# Mutating a nanobody against a bacterial DUF4176 domain-containing protein

Target, a bacterial DUF4176 domain-containing protein: MKEVYFPELSDKIVLIYLSNRTSEETVVLENASFQIQGDKTFLVGRIAEGTTPNDWASGVSTAISWDSIEQYLVFDSLQEYMDRIARSYTGENFN

Starting nanobody, numbered sequentially along the chain: QVQLQESGGGLVQAGGSLRLSCAASGSISGIVAMDWDRQAPGKQRELVATILSGGSTNYADSVKGRFTISRDNAKNTVYLQMNSLKPEDTAVYYCNALKLKGAIPVRRYWGQGTQVTVSS

The two are predicted to dock like this:
Amino acid sequence: MKEVYFPELSDKIVLIYLSNRTSEETVVLENASFQIQGDKTFLVGRIAEGTTPNDWASGVSTAISWDSIEQYLVFDSLQEYMDRIARSYTGENFN
Amino acid sequence: QVQLQESGGGLVQAGGSLRLSCAASGSISGIVAMDWDRQAPGKQRELVATILSGGSTNYADSVKGRFTISRDNAKNTVYLQMNSLKPEDTAVYYCNALKLKGAIPVRRYWGQGTQVTVSS
């Protein structure tokens, strides 16, 4: 039986794209870790500040089923995440 | 929703200085950049200066070395220090903020503008 490996994400910012959702239906976590709850694997963390409408969920603890994750991106910090977003839109005209 | 209020405009002689302020209020979490733009009569609006949430700045070539953008996070206020003003700097100056709408889509919020007039 092969050993199950989970990457260390506790000091990272994780942008998560969910299965069967649009690319605009994402979750951004801080303090993330993988946890087994029952027979299922979850990615557990807190909702990052500034990443929900009117910041309604900032700091809220959540658990996302591993089976629901289509893709995730890892950033070294919330500031890096925000700077990358800003650089991609700086200089663009928005109507 | 983000509200932006500019202040500090006015009439100044060529060679003089002004400091513009832009106070942000409301739902300000998730602002990733703040800009100053300007629009002179009969001209298109142009970007003057940008400050990113991480503190990096960028300037239009026409104002480099004369204008400085800065931020006071405690007051949620961005400043534009304008030195060595020229008549060509005469314009309405607009503050704007780029904010995340959800994780990726962004939205830009604008203030109402403040007039700067530089007389020769």

All structures and binding effects described here are computed predictions, not experimental measurements.

## Design 1: G30L

Binder G30, in CDR1, only grazes target G50 and M82. With G30L in place, the binder appears to roughly match the starting nanobody in predicted binding. The leucine cannot be placed with confidence, so its contacts offer no explanation. The starting sequence remains the working design.

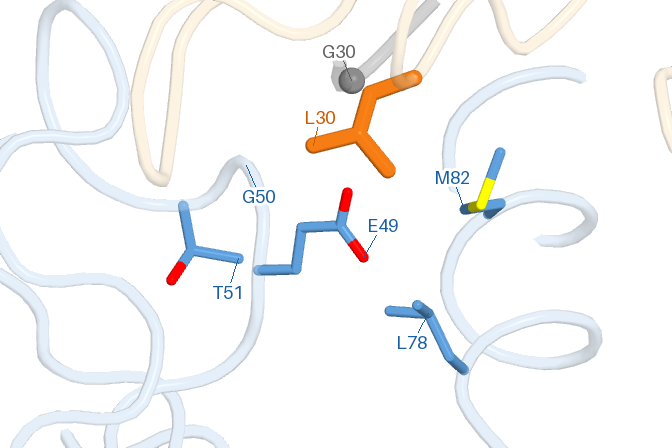
G30L near target E49, G50, T51, L78 and M82, with the old side chain gray, the new one orange and target residues blue. These views use one predicted model apiece and draw its polar contacts as dashes; the text follows the consensus of the predictions, so the two can differ.

## Design 2: L100F

Binder L100, in CDR3, rests against I85 on a target helix. As far as predicted binding goes, L100F is detrimental. The position of the phenylalanine is uncertain, though a rigid ring may fit here less easily than leucine does. L100 stays.

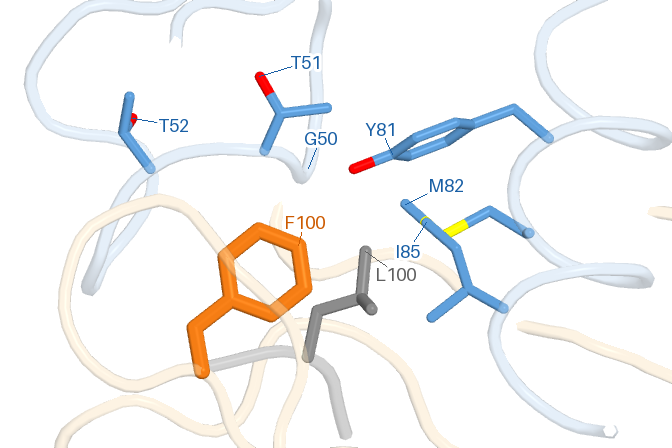
L100F with target T51, Y81, M82 and I85.

## Design 3: L98D+R108L

In CDR3, binder L98 lightly touches target A86 and Y89, and binder R108 just reaches the same tyrosine. With L98D+R108L, the modelled association seems to deteriorate. Neither new side chain has a reliable placement. A charge beside nonpolar surface could be costly, but either mutation may be responsible, and both are dropped.

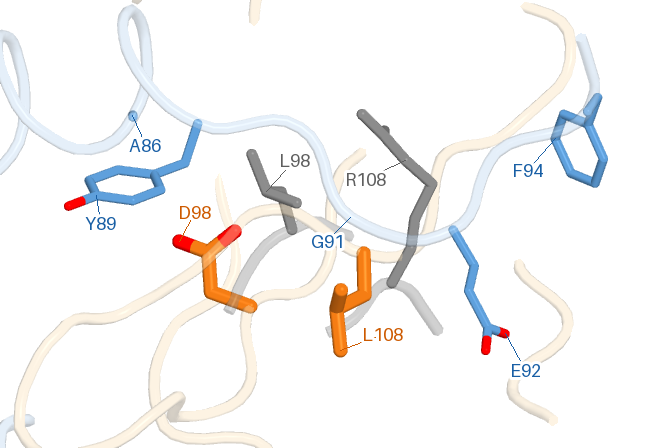
L98D+R108L with target A86, Y89, G91, E92 and F94.

## Design 4: S53Y+N58D

In CDR2, binder S53 hydrogen-bonds to target Q79 and D83, while binder N58 has no lasting contact. The binder bearing S53Y+N58D is predicted to engage the target far more tightly than the working design does.

Y53 lies against target L78, Q79 and M82 and makes a backbone hydrogen bond to D83, while D58 meets target F94. Elsewhere, binder L47, L52 and I104 gain packing against target F94, D83 and L15, respectively. The ring plausibly covers helix surface that serine cannot reach, although the credit cannot be divided between the mutations. Both enter the working design.

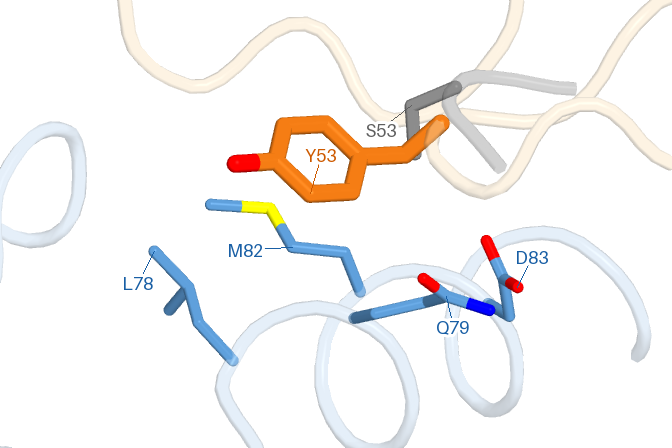
S53Y with target L78, Q79, M82 and D83.

## Design 5: L52W

Binder L52, in CDR2, now sits against target D83 and R87. The predicted affinity with L52W trails that of the working design. Tryptophan keeps target R87 but trades D83 for A86. New contacts appear elsewhere, including a salt bridge from binder D58 to target R87 and a hydrogen bond from binder S29 to target E49. These may fail to offset an awkward fit of the large ring. L52 is retained.

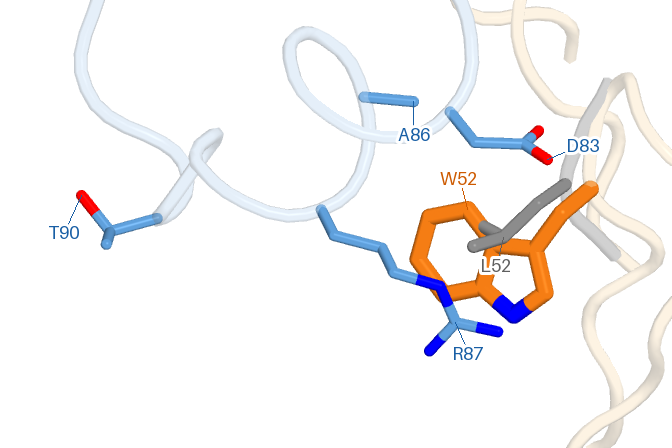
L52W with target D83, A86, R87 and T90.

## Design 6: G30K+G102S

Binder G30 brushes target G50 and M82, and binder G102, in CDR3, skims the target loop from G50 to P53. Our model estimates that G30K+G102S greatly diminishes binding. Neither replacement settles into a trustworthy position, so the contacts leave the loss unexplained. The pair is discarded.

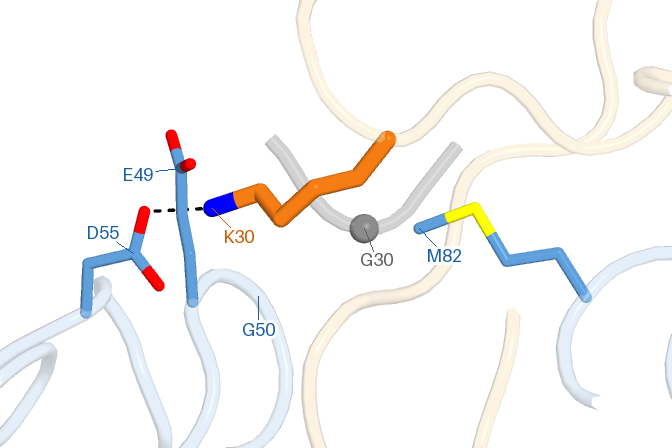
G30K with target E49, G50, D55 and M82.

## Design 7: A103P

The backbone of binder A103, in CDR3, hydrogen-bonds to the backbone of target T51 and to target Y81. With A103P in place, the binder is predicted to outbind the working design.

Proline gives up the bond to target T51, keeps the one to Y81 and presses against the strand residues T26 and V28. Binder L100 also gains contact with target Y81. The compact ring probably suits this small patch and may steady the loop. A103P is carried forward.

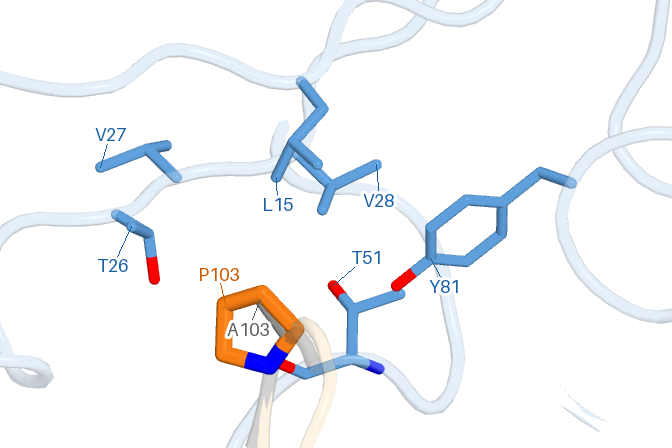
A103P with target T26, V28, T51 and Y81.

## Design 8: S56R+G102K

Binder S56, in CDR2, just reaches target R87, while binder G102 grazes the target's G50 to P53 loop and Y81. For predicted binding, S56R+G102K is strongly detrimental.

R56 brings a positive charge close to target R87. K102 hydrogen-bonds to target T26, but binder P103 loses its packing on T26 and V28, and binder L100 loses target Y81. Repulsion and disturbed CDR3 packing may both contribute. Neither mutation is kept.

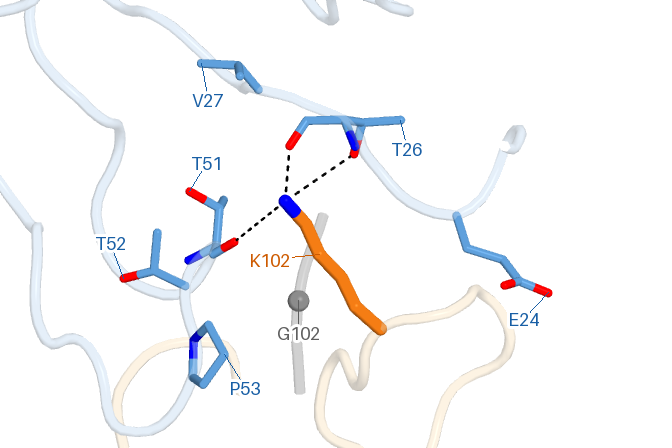
G102K with target E24, T26, V27, T51, T52 and P53.

## Design 9: Y59L

Binder Y59, in CDR2, makes no consistent contact with the target. With Y59L, the modelled association seems to hold. Leucine is similarly uninvolved, which probably explains why little changes. The working design keeps Y59.

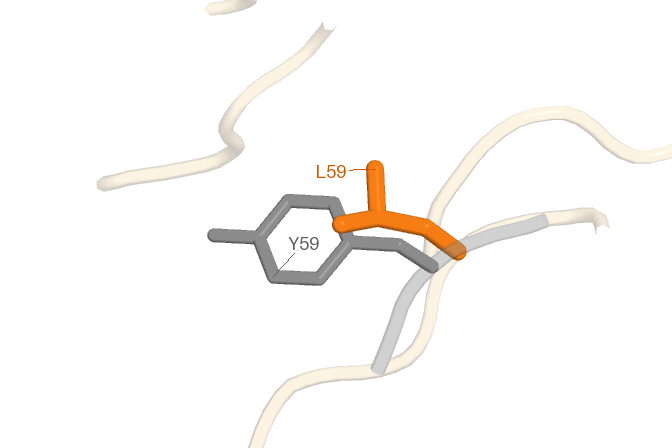
Y59L, with no target residue close enough to show.

## Design 10: L52F+S56R

Binder L52 packs against target D83 and R87, and binder S56 lies at the edge of that arginine. The binder bearing L52F+S56R is expected to engage the target less tightly than the working design does.

Like tryptophan, F52 touches target A86 and R87 but no longer D83, and R56 again faces a like charge. Binder L47, Y53 and L100 lose their hold on target F94, L78 and Y81, respectively. Ring bulk and repulsion are both plausible causes, and the pair is set aside.

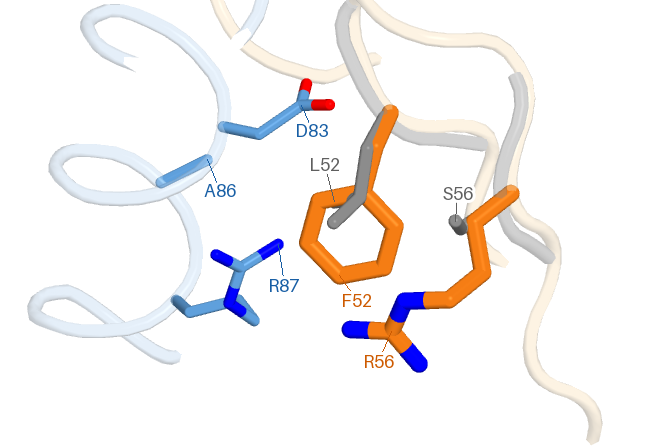
L52F+S56R with target D83, A86 and R87.

## Design 11: G102T+P105T

Binder G102 has only glancing contact with the target's G50 to P53 loop and Y81, and binder P105, also in CDR3, has no steady partner in the working design. The computed affinity conferred by G102T+P105T exceeds that of the working design.

T102 makes no lasting contact, and T105 merely brushes target Y89. However, binder L100 gains packing against target T51, and binder I104 against target Y17. The benefit may therefore be indirect, through a loop shape that seats these neighbours better. Both mutations are adopted, with their separate roles unknown.

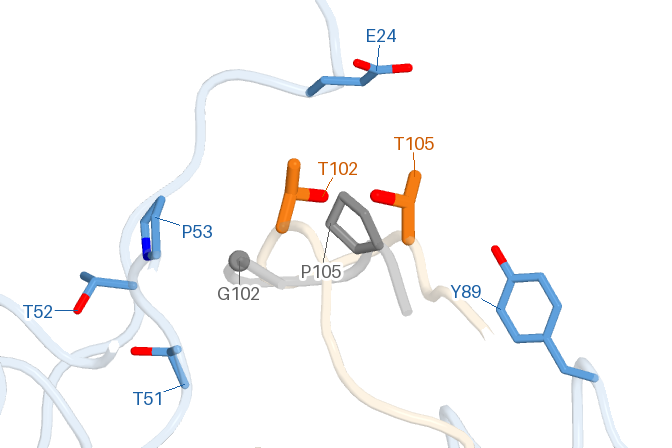
G102T+P105T with target E24, T51, T52, P53 and Y89.

## Design 12: G30Y+L100G

Binder G30 still skims target G50 and M82, whereas binder L100 now nestles among target T51, Y81, M82 and I85. Our model estimates that G30Y+L100G sharply reduces binding.

Y30 leans on target T51, but G100 scarcely reaches I85. The binder shifts, and despite some new contacts along the helix, its P103 loses target T26, V28 and Y81. Removing a well-packed leucine is a likely cause, though the tyrosine may contribute. The working design is unchanged.

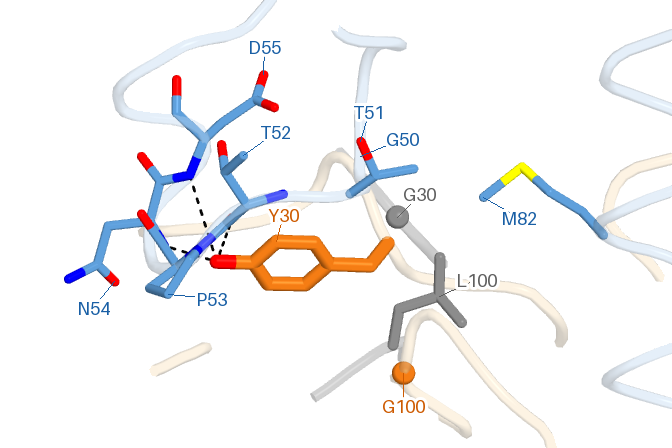
G30Y+L100G with target G50 through D55 and M82.

## Design 13: Y59L

Y59L returns on the updated working design, where binder Y59 still lacks a steady target partner. With it in place, the binder again appears to match the working design in predicted binding. L59 grazes target F94, probably too lightly to matter, and is not adopted.

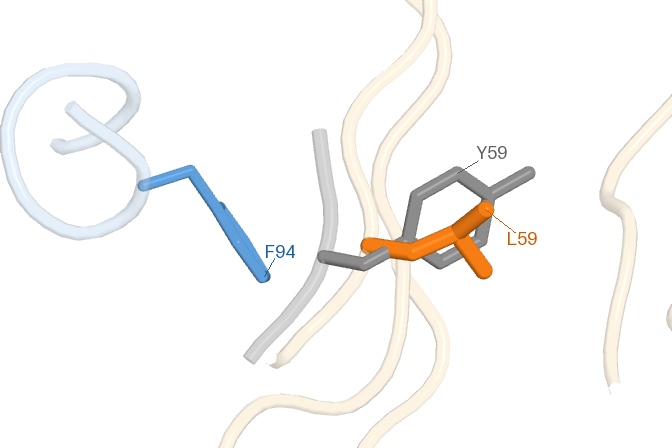
Y59L with target F94.

## Design 14: S56D+L98N

Binder S56 is in marginal contact with target R87, as is binder L98 with target A86 and Y89. As far as predicted binding goes, S56D+L98N is about neutral.

D56 forms a salt bridge with target R87, N98 has no stable contact, and binder L100 loses target I85. Gain and loss may cancel, or the bridge may barely repay the cost of displacing water. Neither mutation goes forward.

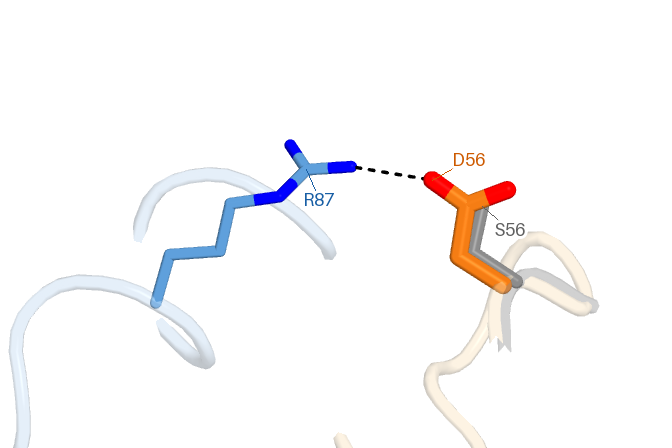
S56D with target R87.

## Design 15: P103R

Binder P103 rests on target T26 and V28, with a backbone hydrogen bond to Y81. With P103R, the modelled association seems to deteriorate severely.

Arginine keeps that bond, stretches across target L15, Y17 and T26, and hydrogen-bonds to Y17. Meanwhile binder I104 loses target L15 and Y17, and binder L100 loses target Y81. The long, charged side chain seems to take over surface better served by isoleucine, and proline's rigidity is gone too. P103 stays.

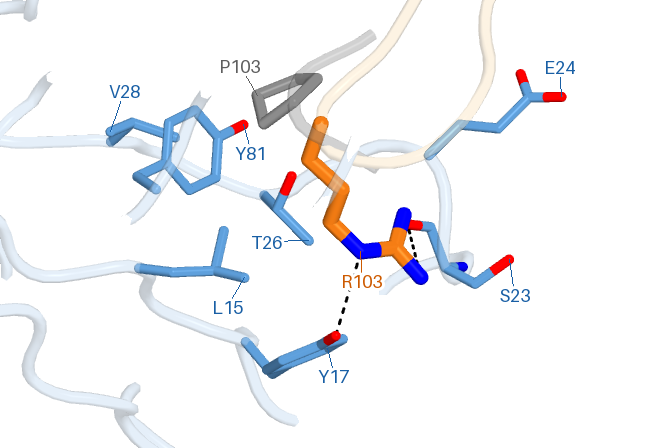
P103R with target L15, Y17, T26, V28 and Y81.

## Design 16: S27T+L98F

Binder S27, in CDR1, just reaches target N54, and binder L98 brushes target A86 and Y89. The binder bearing S27T+L98F is predicted to engage the target about as tightly as the working design does.

T27 packs against target N54, and F98 against target T90 and F94. However, binder Y53 loses target L78 and binder L100 loses target I85, so peripheral gains may be offset by central losses. The pair is not kept.

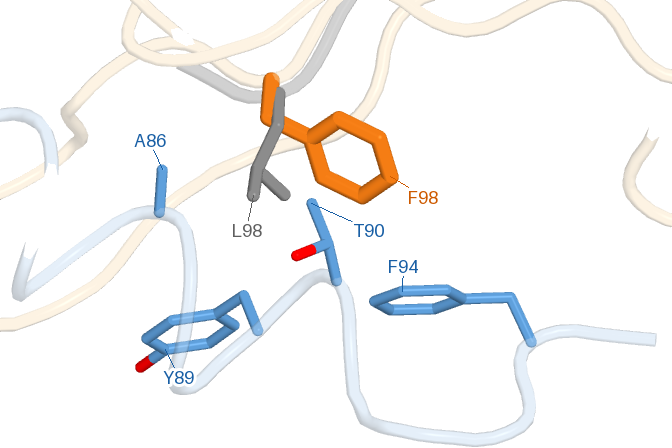
L98F with target A86, Y89, T90 and F94.

## Design 17: G30T+Y53R

Binder G30 lightly touches target G50 and M82, while binder Y53 covers target L78, Q79 and M82 and bonds to D83 through its backbone. The predicted affinity with G30T+Y53R falls short of the working design's.

T30 fits against target E49, G50 and M82, while R53 retains only M82 and the backbone bond. Binder S29 loses its hydrogen bond to target D55, and binder L100 loses target T51. Reduced helix coverage and crowding near position 30 could each be responsible. Both mutations are dropped.

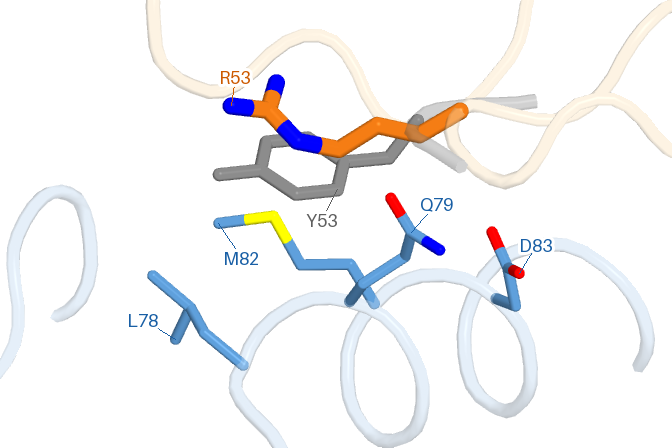
Y53R with target L78, Q79, M82 and D83.

## Design 18: L52T

Binder L52 lies against target D83 and R87. Our model estimates that L52T leaves binding essentially unchanged. Threonine hydrogen-bonds to target D83 and touches A86, while binder V32 gains target I85 and binder T50 gains target T90 and F94. Unlike the aromatic replacements, it stays engaged with target D83, which may explain why it is tolerated. The working design keeps L52.

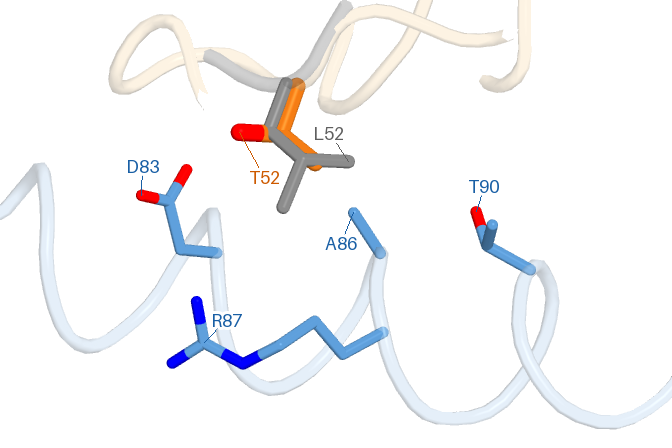
L52T with target D83, A86, R87 and T90.

## The final design and what the target wants

The best design carries S53Y+N58D+G102T+A103P+P105T. It is predicted to bind far better than the starting nanobody, and its interface is modelled with confidence.

Final sequence: QVQLQESGGGLVQAGGSLRLSCAASGSISGIVAMDWDRQAPGKQRELVATILYGGSTDYADSVKGRFTISRDNAKNTVYLQMNSLKPEDTAVYYCNALKLKTPITVRRYWGQGTQVTVSS

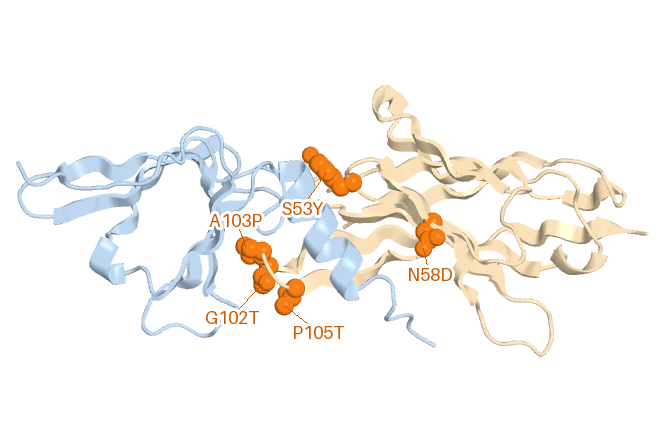
The final complex, with the target pale blue, the binder pale orange and the side chains that differ from the start as orange spheres.

The predictions favor a binder that covers the target's helical face from L78 to Y89. In CDR2, this means tyrosine at 53 over target L78, Q79 and M82, with the backbones of 53 and 54 bonded to target D83. Position 52 suits a modest side chain, leucine or threonine. In CDR1, V32 supplies nonpolar contact with target M82 and A86, and S29 hydrogen-bonds to target D55.

In CDR3, the predictions favor compact nonpolar residues: L100 against target T51, Y81, M82 and I85, P103 on target T26 and V28, I104 on target L15 and Y17, and V106 on target Y89. Threonines at 102 and 105, taken together, seem to support that arrangement.

The predictions argue against aromatic rings at binder positions 52 and 100 and against arginine at 103. Less certainly, because they appear only in pairs, they disfavor glycine at 100, arginine at 53 and a positive charge at 56 beside target R87. Added contacts from 27, 56 and 98 bring no net predicted gain here, so a new contact is best judged alongside the existing packing it disturbs.